The target is an MmcQ/YjbR family DNA-binding protein from Bacteroidota.

Target sequence: MEVDEIFDYALSLPHTEGTTPFGPDVIVFKTYQKVFLLLTLQSEPIRMNYKANPDDIMMQREEYPDFIFPGYHMNKKHWNTLHINRSIPTKLVKQWIQNSYLLVQPKKAKKQGK

Starting nanobody, numbered sequentially along the chain: QVQLVESGGGLVQPGGRLRLSCAASGFVSGISAMQWYRQSPGTERELVAAIIFRFGFTDYGDSVKGRFTISRDNAKTTVYLEMNSLKPEDTATYYCSARTKLATYWGRGTQVTVSS

Computed backbone of the complex, before any changes:
């Protein structure tokens, strides 16, 4: 999945904003003020940090050991770093982004039903 | 080497508007982002607006969000700051910066004064 597609998909998620709290080299994506995705634009390859549940964290690293690593500068029990590549199917990367987004959603937003 | 020249500053009444320009020259193809900062005497420099060229992504300081707009020309050599609904607390020296892979470059600044 190309980085421009990741950027567009992340911003398409409801109640999502991008910010640059660390300057222009990193875009931080938040939903309801909770971080769910970071894009590091000055790295080679470009990197995506995302949250995953504990059952999935290790399985993803084992399935894609050349591309998925423990979360850089993040809690490694809850975060992975994906090196942006064309080998992993776009549908799967979108699923990881969406799952990260859902994991940080506030419970009140889910219960309001509006 | 990147050179930045700001222009468009001046004196304006509260509620007024100004448009700042930042013209980039030299190694402009290496610029990945441009930003506006401001500083008043006795304060720290603060981010006003940023644009990341790859995505056209923009970000703003909380105090100016909704009032200021950063944009870039089609030639990709000039960045603008449209400032609307200006307040006395917007009085500052406004600095342009450009980010390359290796360095951050700064302009000399332009003064904006908002006063009755």
């Amino acid at each position: 999945m190309e980085v421009d597609e990741i950027f567009d998909y992340a911003l398409s998620l409801p109640h999502t904003e991008g910010t640059t709290p660390f300057g222009p080299d990193v875009i931080v994506f938040k939903t309801y003020q909770k971080v769910f995705l970071l894009l590091t634009l000055q790295s080679e390859p470009i990197r995506m940090n995302y949250k995953a549940n504990p059952d999935d964290i290790m399985m993803q690293r084992e399935e894609y050991p050349d591309f998925i690593f423990p979360g850089y500068h993040m809690n490694k029990k809850h975060w992975n770093t994906l090196h942006i590549n064309r080998s992993i199917p776009t549908k799967l990367v979108k699923q990881w982004i969406q799952n990260s987004y859902l994991l940080v959603q506030p419970k009140k937003a889910k219960k309001q039903g509006k | 080497q990147v050179q930045l020249v700001e222009s468009g500053g001046g004196l304006v009444q509260p509620g007024g508007r100004l448009r700042l320009s930042c013209a980039a020259s030299g190694f402009v193809s290496g610029i990945s982002a441009m930003q506006w900062y401001r500083q008043s005497p006795g304060t720290e420099r603060e981010l006003v607006a940023a644009i990341i060229f790859r995505f056209g992504f923009t970000d703003y300081g909380d105090s100016v969000k909704g009032r200021f707009t950063i944009s870039r020309d089609n030639a990709k050599t000039t960045v603008y700051l449209e400032m609307n609904s200006l307040k006395p607390e917007d009085t500052a020296t406004y600095y342009c910066s450009a980010r390359t892979k290796l360095a951050t470059y700064w302009g000399r600044g332009t003064q904006v004064t908002v006063s009755s």

All structures and binding effects described here were computed, and none was measured in an experiment.

## Step 1: Positions 54, 55, 57 and 59

For this binder, the combination of p.Arg54Ala, p.Phe55Met, p.Phe57Tyr and p.Asp59Asn in CDR2 was predicted to hinder binding severely. The variant could not be placed reliably on the target.

In the starting design, the binder's Arg54 formed a salt bridge with Asp4 on a target helix. Its Phe55 and Phe57 shared a largely hydrophobic patch around the target's Phe7 and Ile27, and its Asp59 hydrogen-bonded to target Thr20, backbone included. The edits removed two charges and altered both rings at once, so no single one could be blamed.

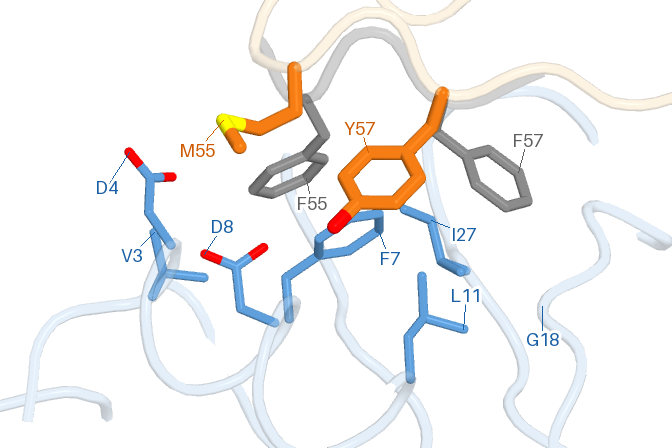
Edits p.Phe57Tyr and p.Phe55Met are overlaid on the earlier pose near target Val3, Asp4, Phe7 and Ile27, with old side chains gray, new ones orange and target residues blue. The close-ups each come from a single predicted structure, whose polar contacts are dashed; only those that persist from model to model count as bonds in the text.

## Step 2: Position 33

In the p.Ala33Asp variant, the predicted bond with the target was far weaker than in the starting design, and no credible binding mode emerged.

Ala33, in CDR1, had rested against Pro24 in a target loop. A proline ring offers a carboxylate no hydrogen-bond donor, and the next target residue, Asp25, is itself acidic. The likely problem was a larger, charged group in a snug, nonpolar spot.

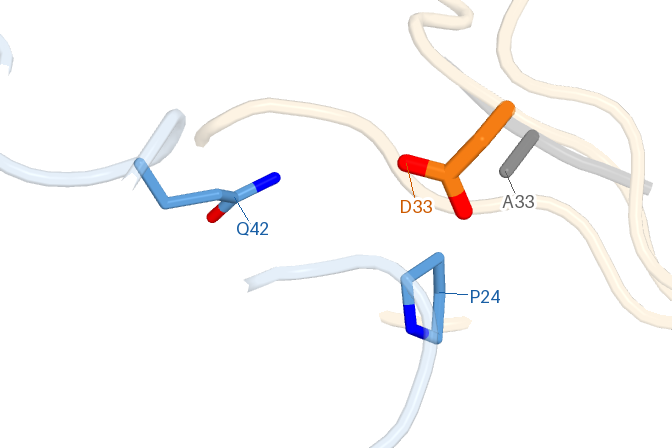
Edit p.Ala33Asp is shown with target Pro24 and Gln42.

## Step 3: Position 99

According to the prediction, the p.Arg99Lys variant bound the target worse than the starting design.

Arg99, in CDR3, lay against the target's Pro24 and formed a salt bridge with Asp25. Lysine kept both interactions and also packed against Asp25, so lost contacts did not explain the result. Arginine's flat guanidinium group can meet a carboxylate with two hydrogen bonds, which may have suited this site better.

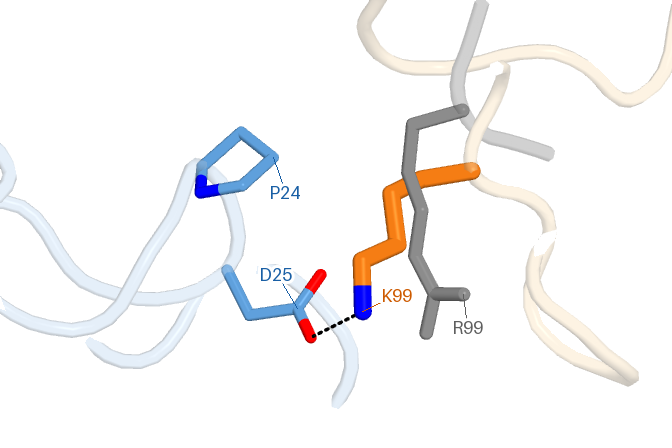
Edit p.Arg99Lys is shown with target Pro24 and Asp25.

## Step 4: Position 55

The binder was changed by p.Phe55Ile in CDR2, and the model predicted impaired binding.

Phenylalanine had spanned the target's Val3, Asp4, Phe7, Ile27 and Leu41. Isoleucine held on to the last three but lost Val3 and Asp4, and the neighboring binder residue Arg54 lost its salt bridge to Asp4. A shorter, branched side chain apparently could not replace the broad ring against this helix.

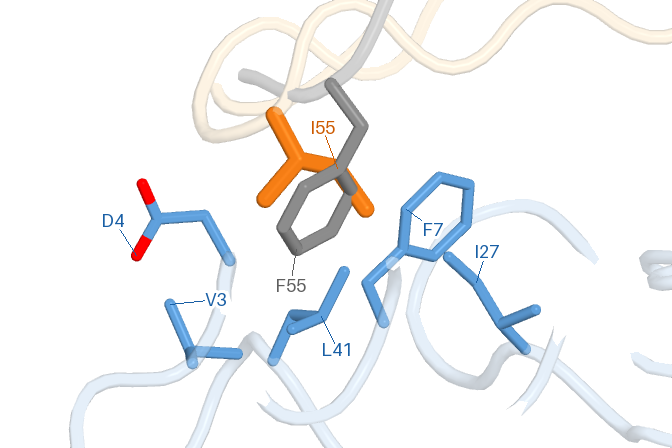
Edit p.Phe55Ile is shown with target Val3, Asp4, Phe7, Ile27 and Leu41.

## Step 5: Positions 33, 54, 57 and 99

With p.Ala33Leu, p.Arg54Ile, p.Phe57Leu and p.Arg99Asp, spread over all three CDRs, the predicted interaction was badly undermined. The model found no dependable pose.

Both arginines that had paired with target aspartates were gone, and position 99 now carried the same charge as its former partner, Asp25. The binder also gained bulk beside target Pro24 and lost a ring beside Phe7. The electrostatic changes were plausible culprits, though the step did not isolate them.

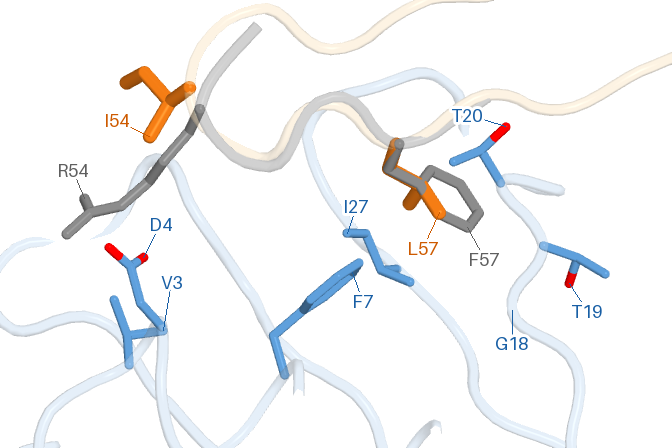
Edits p.Phe57Leu and p.Arg54Ile are overlaid on the earlier pose near target Val3, Asp4, Phe7, Thr20 and Ile27.

## Step 6: Positions 32, 52, 55 and 59

The variant carrying p.Ser32Asp in CDR1 and p.Ile52Leu, p.Phe55Tyr and p.Asp59Lys in CDR2 lost a great deal of predicted strength against the starting design. Its position on the target was uncertain.

The binder's Ser32 had only grazed target Gln42, whereas its Ile52 sat among Pro24, Ile27 and Leu41. Leucine changed the shape of that wedge, tyrosine brought a hydroxyl to the hydrophobic patch, and lysine could not accept hydrogen bonds from target Thr20 as aspartate could. Any of these might have contributed.

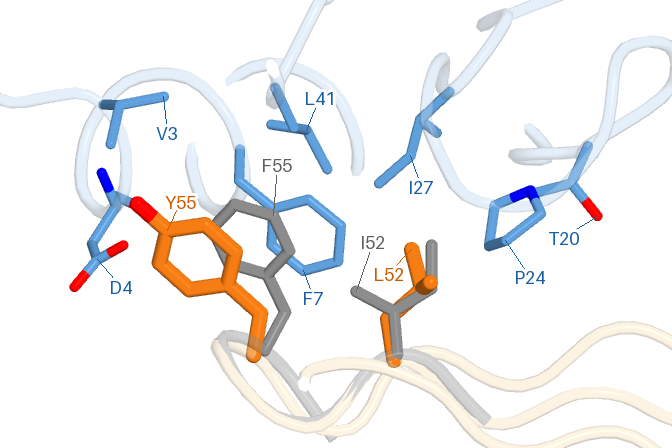
Edits p.Phe55Tyr and p.Ile52Leu are overlaid on the earlier pose near target Phe7, Pro24, Ile27 and Leu41.

## Step 7: Position 57

For this binder, p.Phe57Leu in CDR2 was predicted to help binding, and the variant became the best design so far.

Leucine kept the ring's contacts with target Phe7, Gly18 and Ile27 but gave up Thr19 and Thr20. The binder's Ile52 now touched Thr20 and no longer reached Ile27 or Leu41. Those contacts offered no obvious reason for the gain, although they suggested that an aliphatic side chain could serve here. The result also made this edit an unlikely sole cause of the loss in step 5.

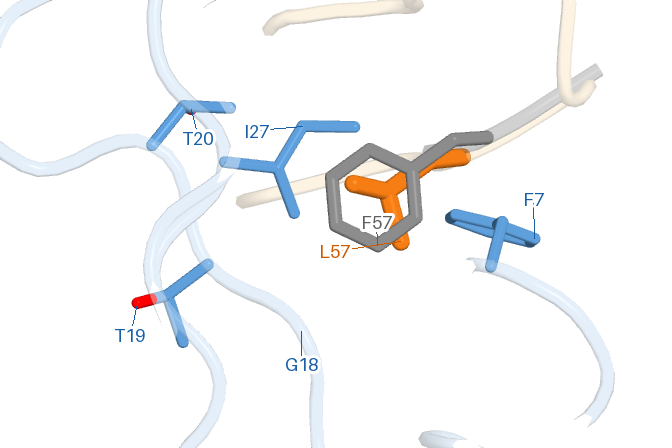
Edit p.Phe57Leu is shown with target Phe7, Gly18, Thr19, Thr20 and Ile27.

## Step 8: Positions 35, 50, 52 and 59

In the variant with p.Gln35Asn, p.Ala50Val, p.Ile52Val and p.Asp59Asn, the modelled bond with the target was much weaker than in the best design so far. No convincing complex was obtained.

The binder's Gln35, in CDR1, and Ile52 had both touched target Pro24, and each was shortened by one carbon. Ala50, which only skimmed target Thr20, became branched, and Asp59 lost the charge that probably strengthened its hydrogen bonds to Thr20. These modest changes all fell around one target loop, and their effects may have added up.

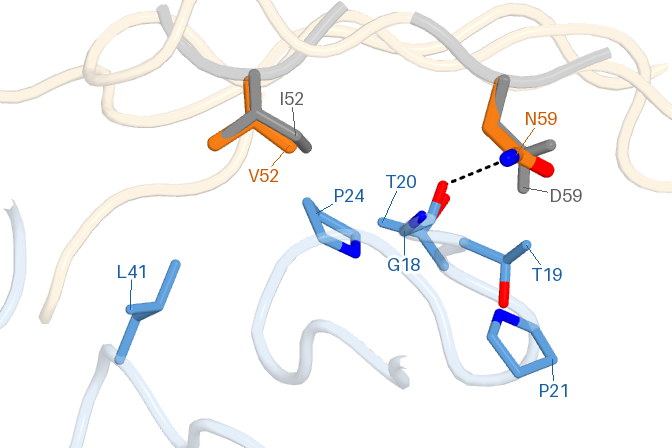
Edits p.Asp59Asn and p.Ile52Val are shown with target Thr19, Thr20, Pro24 and Leu41.

## Step 9: Position 52

According to the prediction, the p.Ile52Gly variant bound far worse than the best design so far, and it had no well-defined pose.

Ile52 had been packed against the target's Thr20 and Pro24. Removing the side chain presumably left a hollow in the middle of the interface, and glycine may also have loosened CDR2, which supplied most of the contacting residues.

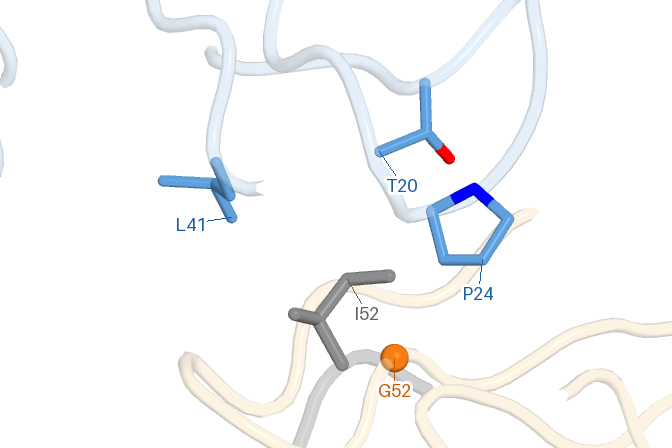
Edit p.Ile52Gly is shown with target Thr20, Pro24 and Leu41.

## Step 10: Positions 35, 55, 57 and 59

The binder was changed by p.Gln35Glu, p.Phe55Leu, p.Leu57Ser and p.Asp59Arg. A large impairment was predicted, with no trustworthy placement on the target.

Both side chains covering target Phe7 and Ile27 became smaller, and one became polar. Glutamate put a negative charge where Gln35 had met target Pro24, while arginine reversed the charge beside Thr20. Hydrophobic packing and polar pairing probably both suffered, in proportions that could not be separated.

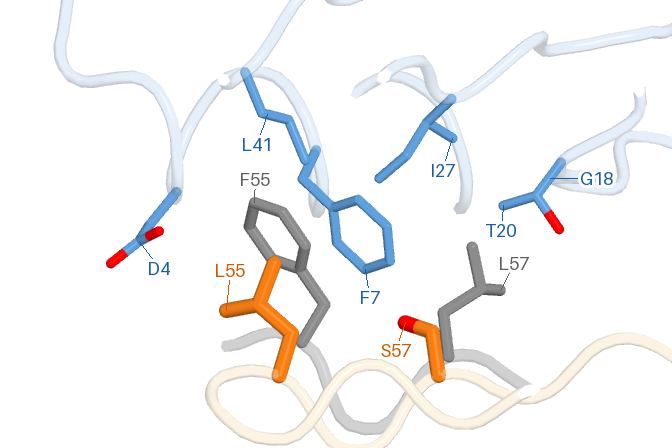
Edits p.Phe55Leu and p.Leu57Ser are overlaid on the earlier pose near target Asp4, Phe7, Gly18, Ile27 and Leu41.

## Step 11: Position 55

Due to p.Phe55Leu alone, the predicted interaction was undermined relative to the best design so far.

Leucine touched the same target residues as phenylalanine did in this background, namely Asp4, Phe7, Ile27 and Leu41, and the binder's Arg54 even picked up Val3. The contacts therefore did not account for the loss. Since isoleucine had also fallen short, the site seemed to prefer a large, flat aromatic face over hydrophobicity alone.

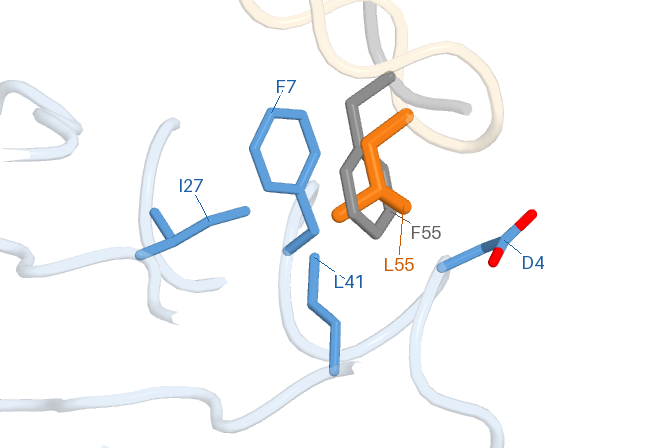
Edit p.Phe55Leu is shown with target Asp4, Phe7, Ile27 and Leu41.

## Step 12: Position 50

The interaction made by the p.Ala50Leu variant gained predicted strength over the best design so far, and Leu50 was carried forward alongside Leu57.

Alanine, in CDR2, had hardly reached the target's Thr20. Leucine extended to Thr20, Gly23 and Pro24, apparently filling unused space against the loop. The binder's Ile52 gave up Thr20 and returned to Ile27 and Leu41, while its Asp59 lost a contact with Thr19. With leucine covering the loop, Ile52 seemed free to engage the hydrophobic patch again.

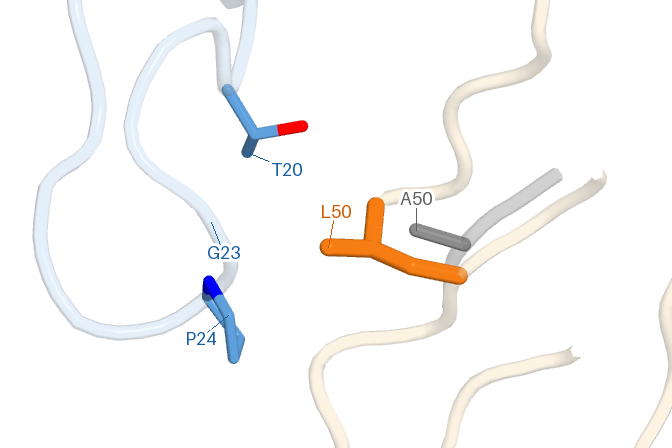
Edit p.Ala50Leu is shown with target Thr20, Gly23 and Pro24.

## Step 13: Position 57

For this binder, the reversion p.Leu57Phe was predicted to be roughly binding-neutral, and the best design so far kept its leucine.

In the Leu50 background, Leu57 touched only target Gly18 and Ile27. The ring added Phe7, Thr19 and Thr20, yet the wider footprint brought no clear benefit. Leucine's advantage in step 7 thus appeared to depend on its surroundings, possibly on whether position 50 already covered Thr20.

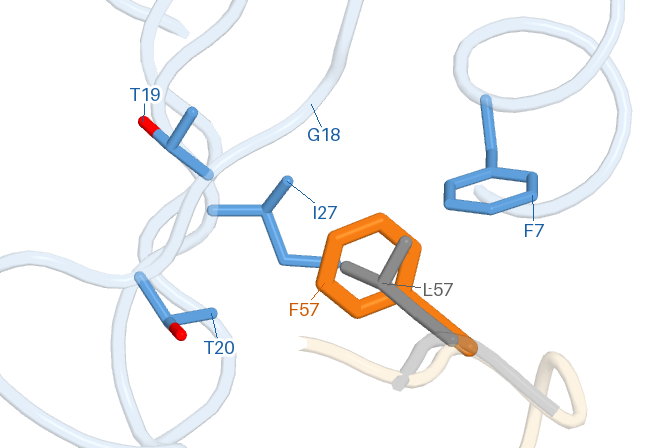
Edit p.Leu57Phe is shown with target Phe7, Gly18, Thr19, Thr20 and Ile27.

## Step 14: Positions 50, 54, 55 and 57

In the variant with p.Leu50Thr, p.Arg54Asp, p.Phe55Tyr and p.Leu57Ile, the computed bond with the target was far weaker than in the best design so far. The model could not settle on a pose.

Aspartate at binder position 54 replaced the salt bridge to target Asp4 with a likely repulsion, and threonine shortened the side chain that had reached Gly23 and Pro24. The hydroxyl at 55 and the altered branching at 57 may also have fitted poorly near target Ile27. Their individual costs remained unknown.

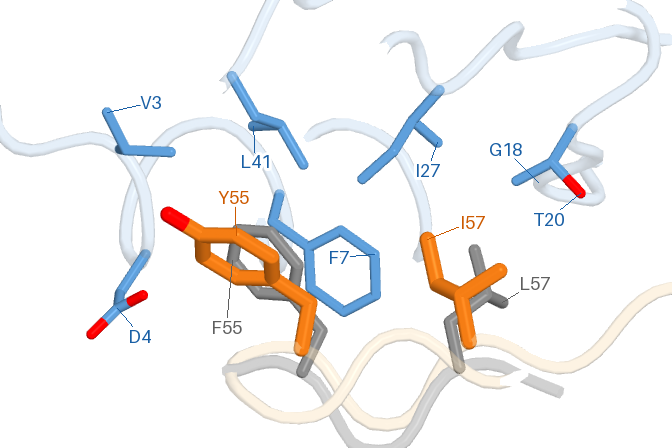
Edits p.Phe55Tyr and p.Leu57Ile are shown with target Asp4, Phe7, Gly18, Ile27 and Leu41.

## Step 15: Positions 33, 35, 56 and 57

According to the prediction, the variant with p.Ala33Ser, p.Gln35Met, p.Gly56Asn and p.Leu57Phe bound better than the best design so far. All four edits were carried forward.

In CDR1, Ser33 and Met35 both kept contact with target Pro24. Serine stayed small and uncharged, unlike the aspartate of step 2, and methionine may have offered the proline a better nonpolar surface than glutamine had. Position 56 made no consistent target contact before or after. Phe57 gained target Phe7 and Thr20, kept Gly18 and lost Ile27. Because that reversion had been neutral alone, the gain probably involved the other edits, though none could be credited individually.

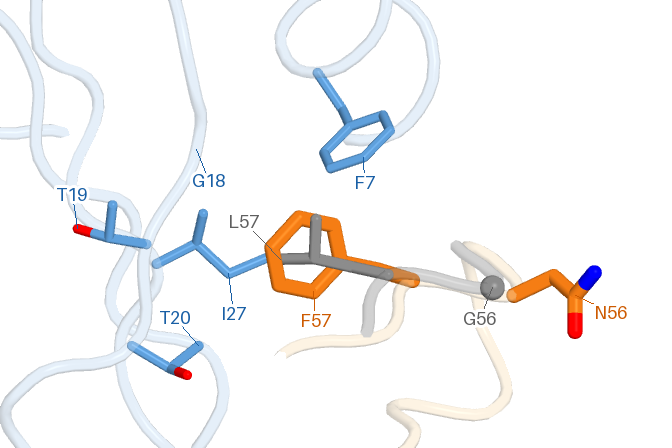
Edits p.Leu57Phe and p.Gly56Asn are shown with target Phe7, Gly18, Thr19, Thr20 and Ile27.

## Step 16: Position 50

The binder was changed by the reversion p.Leu50Ala. Predicted binding was impaired, so the leucine stayed.

Leu50 had packed against target Thr20, Gly23 and Pro24, whereas alanine made no lasting contact with the target. This mirrored step 12 in a different background and supported the inference that filling the space beside this loop mattered.

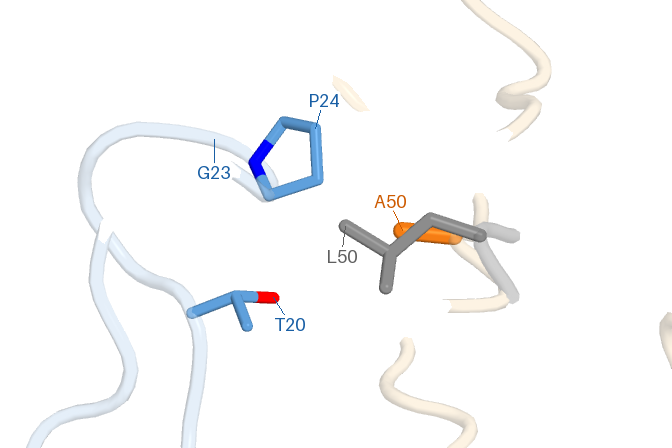
Edit p.Leu50Ala is shown with target Thr20, Gly23 and Pro24.

## The final design and what the target wants

The best design overall came from step 15. It had a confidently modelled interface and was predicted to bind far better than the starting nanobody. It carried p.Ala33Ser, p.Gln35Met, p.Ala50Leu and p.Gly56Asn, with position 57 back at its original phenylalanine.

Final sequence: QVQLVESGGGLVQPGGRLRLSCAASGFVSGISSMMWYRQSPGTERELVALIIFRFNFTDYGDSVKGRFTISRDNAKTTVYLEMNSLKPEDTATYYCSARTKLATYWGRGTQVTVSS

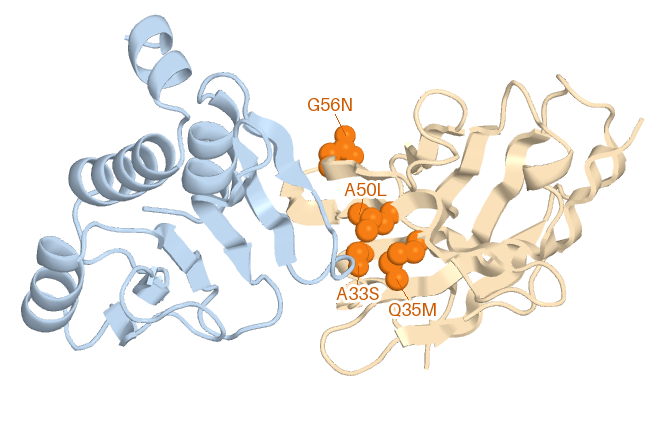
The final complex is shown with the target pale blue, the binder pale orange and the side chains that differ from the start as orange spheres.

The predictions favored a mostly hydrophobic CDR2 covering two neighboring target surfaces. The patch formed by target Val3, Phe7, Ile27 and Leu41 was best served by phenylalanine at binder position 55, with Ile52 alongside and either phenylalanine or leucine at 57. The target loop from Thr20 to Pro24 favored leucine at 50, and in the best design its proline also met a small, uncharged residue at 33 and methionine at 35.

Polar contacts surrounded this core. The binder's Arg54 paired with target Asp4, and Arg99 with Asp25, where arginine was preferred to lysine. Binder Asp59 hydrogen-bonded to target Thr20. In the final model, CDR3 also contributed a backbone hydrogen bond from Thr100 to target Gln42 and a salt bridge from Lys101 to Glu44, neither of which was tested by an edit.

The predictions argued against aspartate at 33, alanine at 50, glycine at 52, and leucine or isoleucine at 55. They also favored keeping Arg54 and Asp59 and avoiding acidic residues opposite the target's aspartates, although that evidence came only from steps with several edits at once.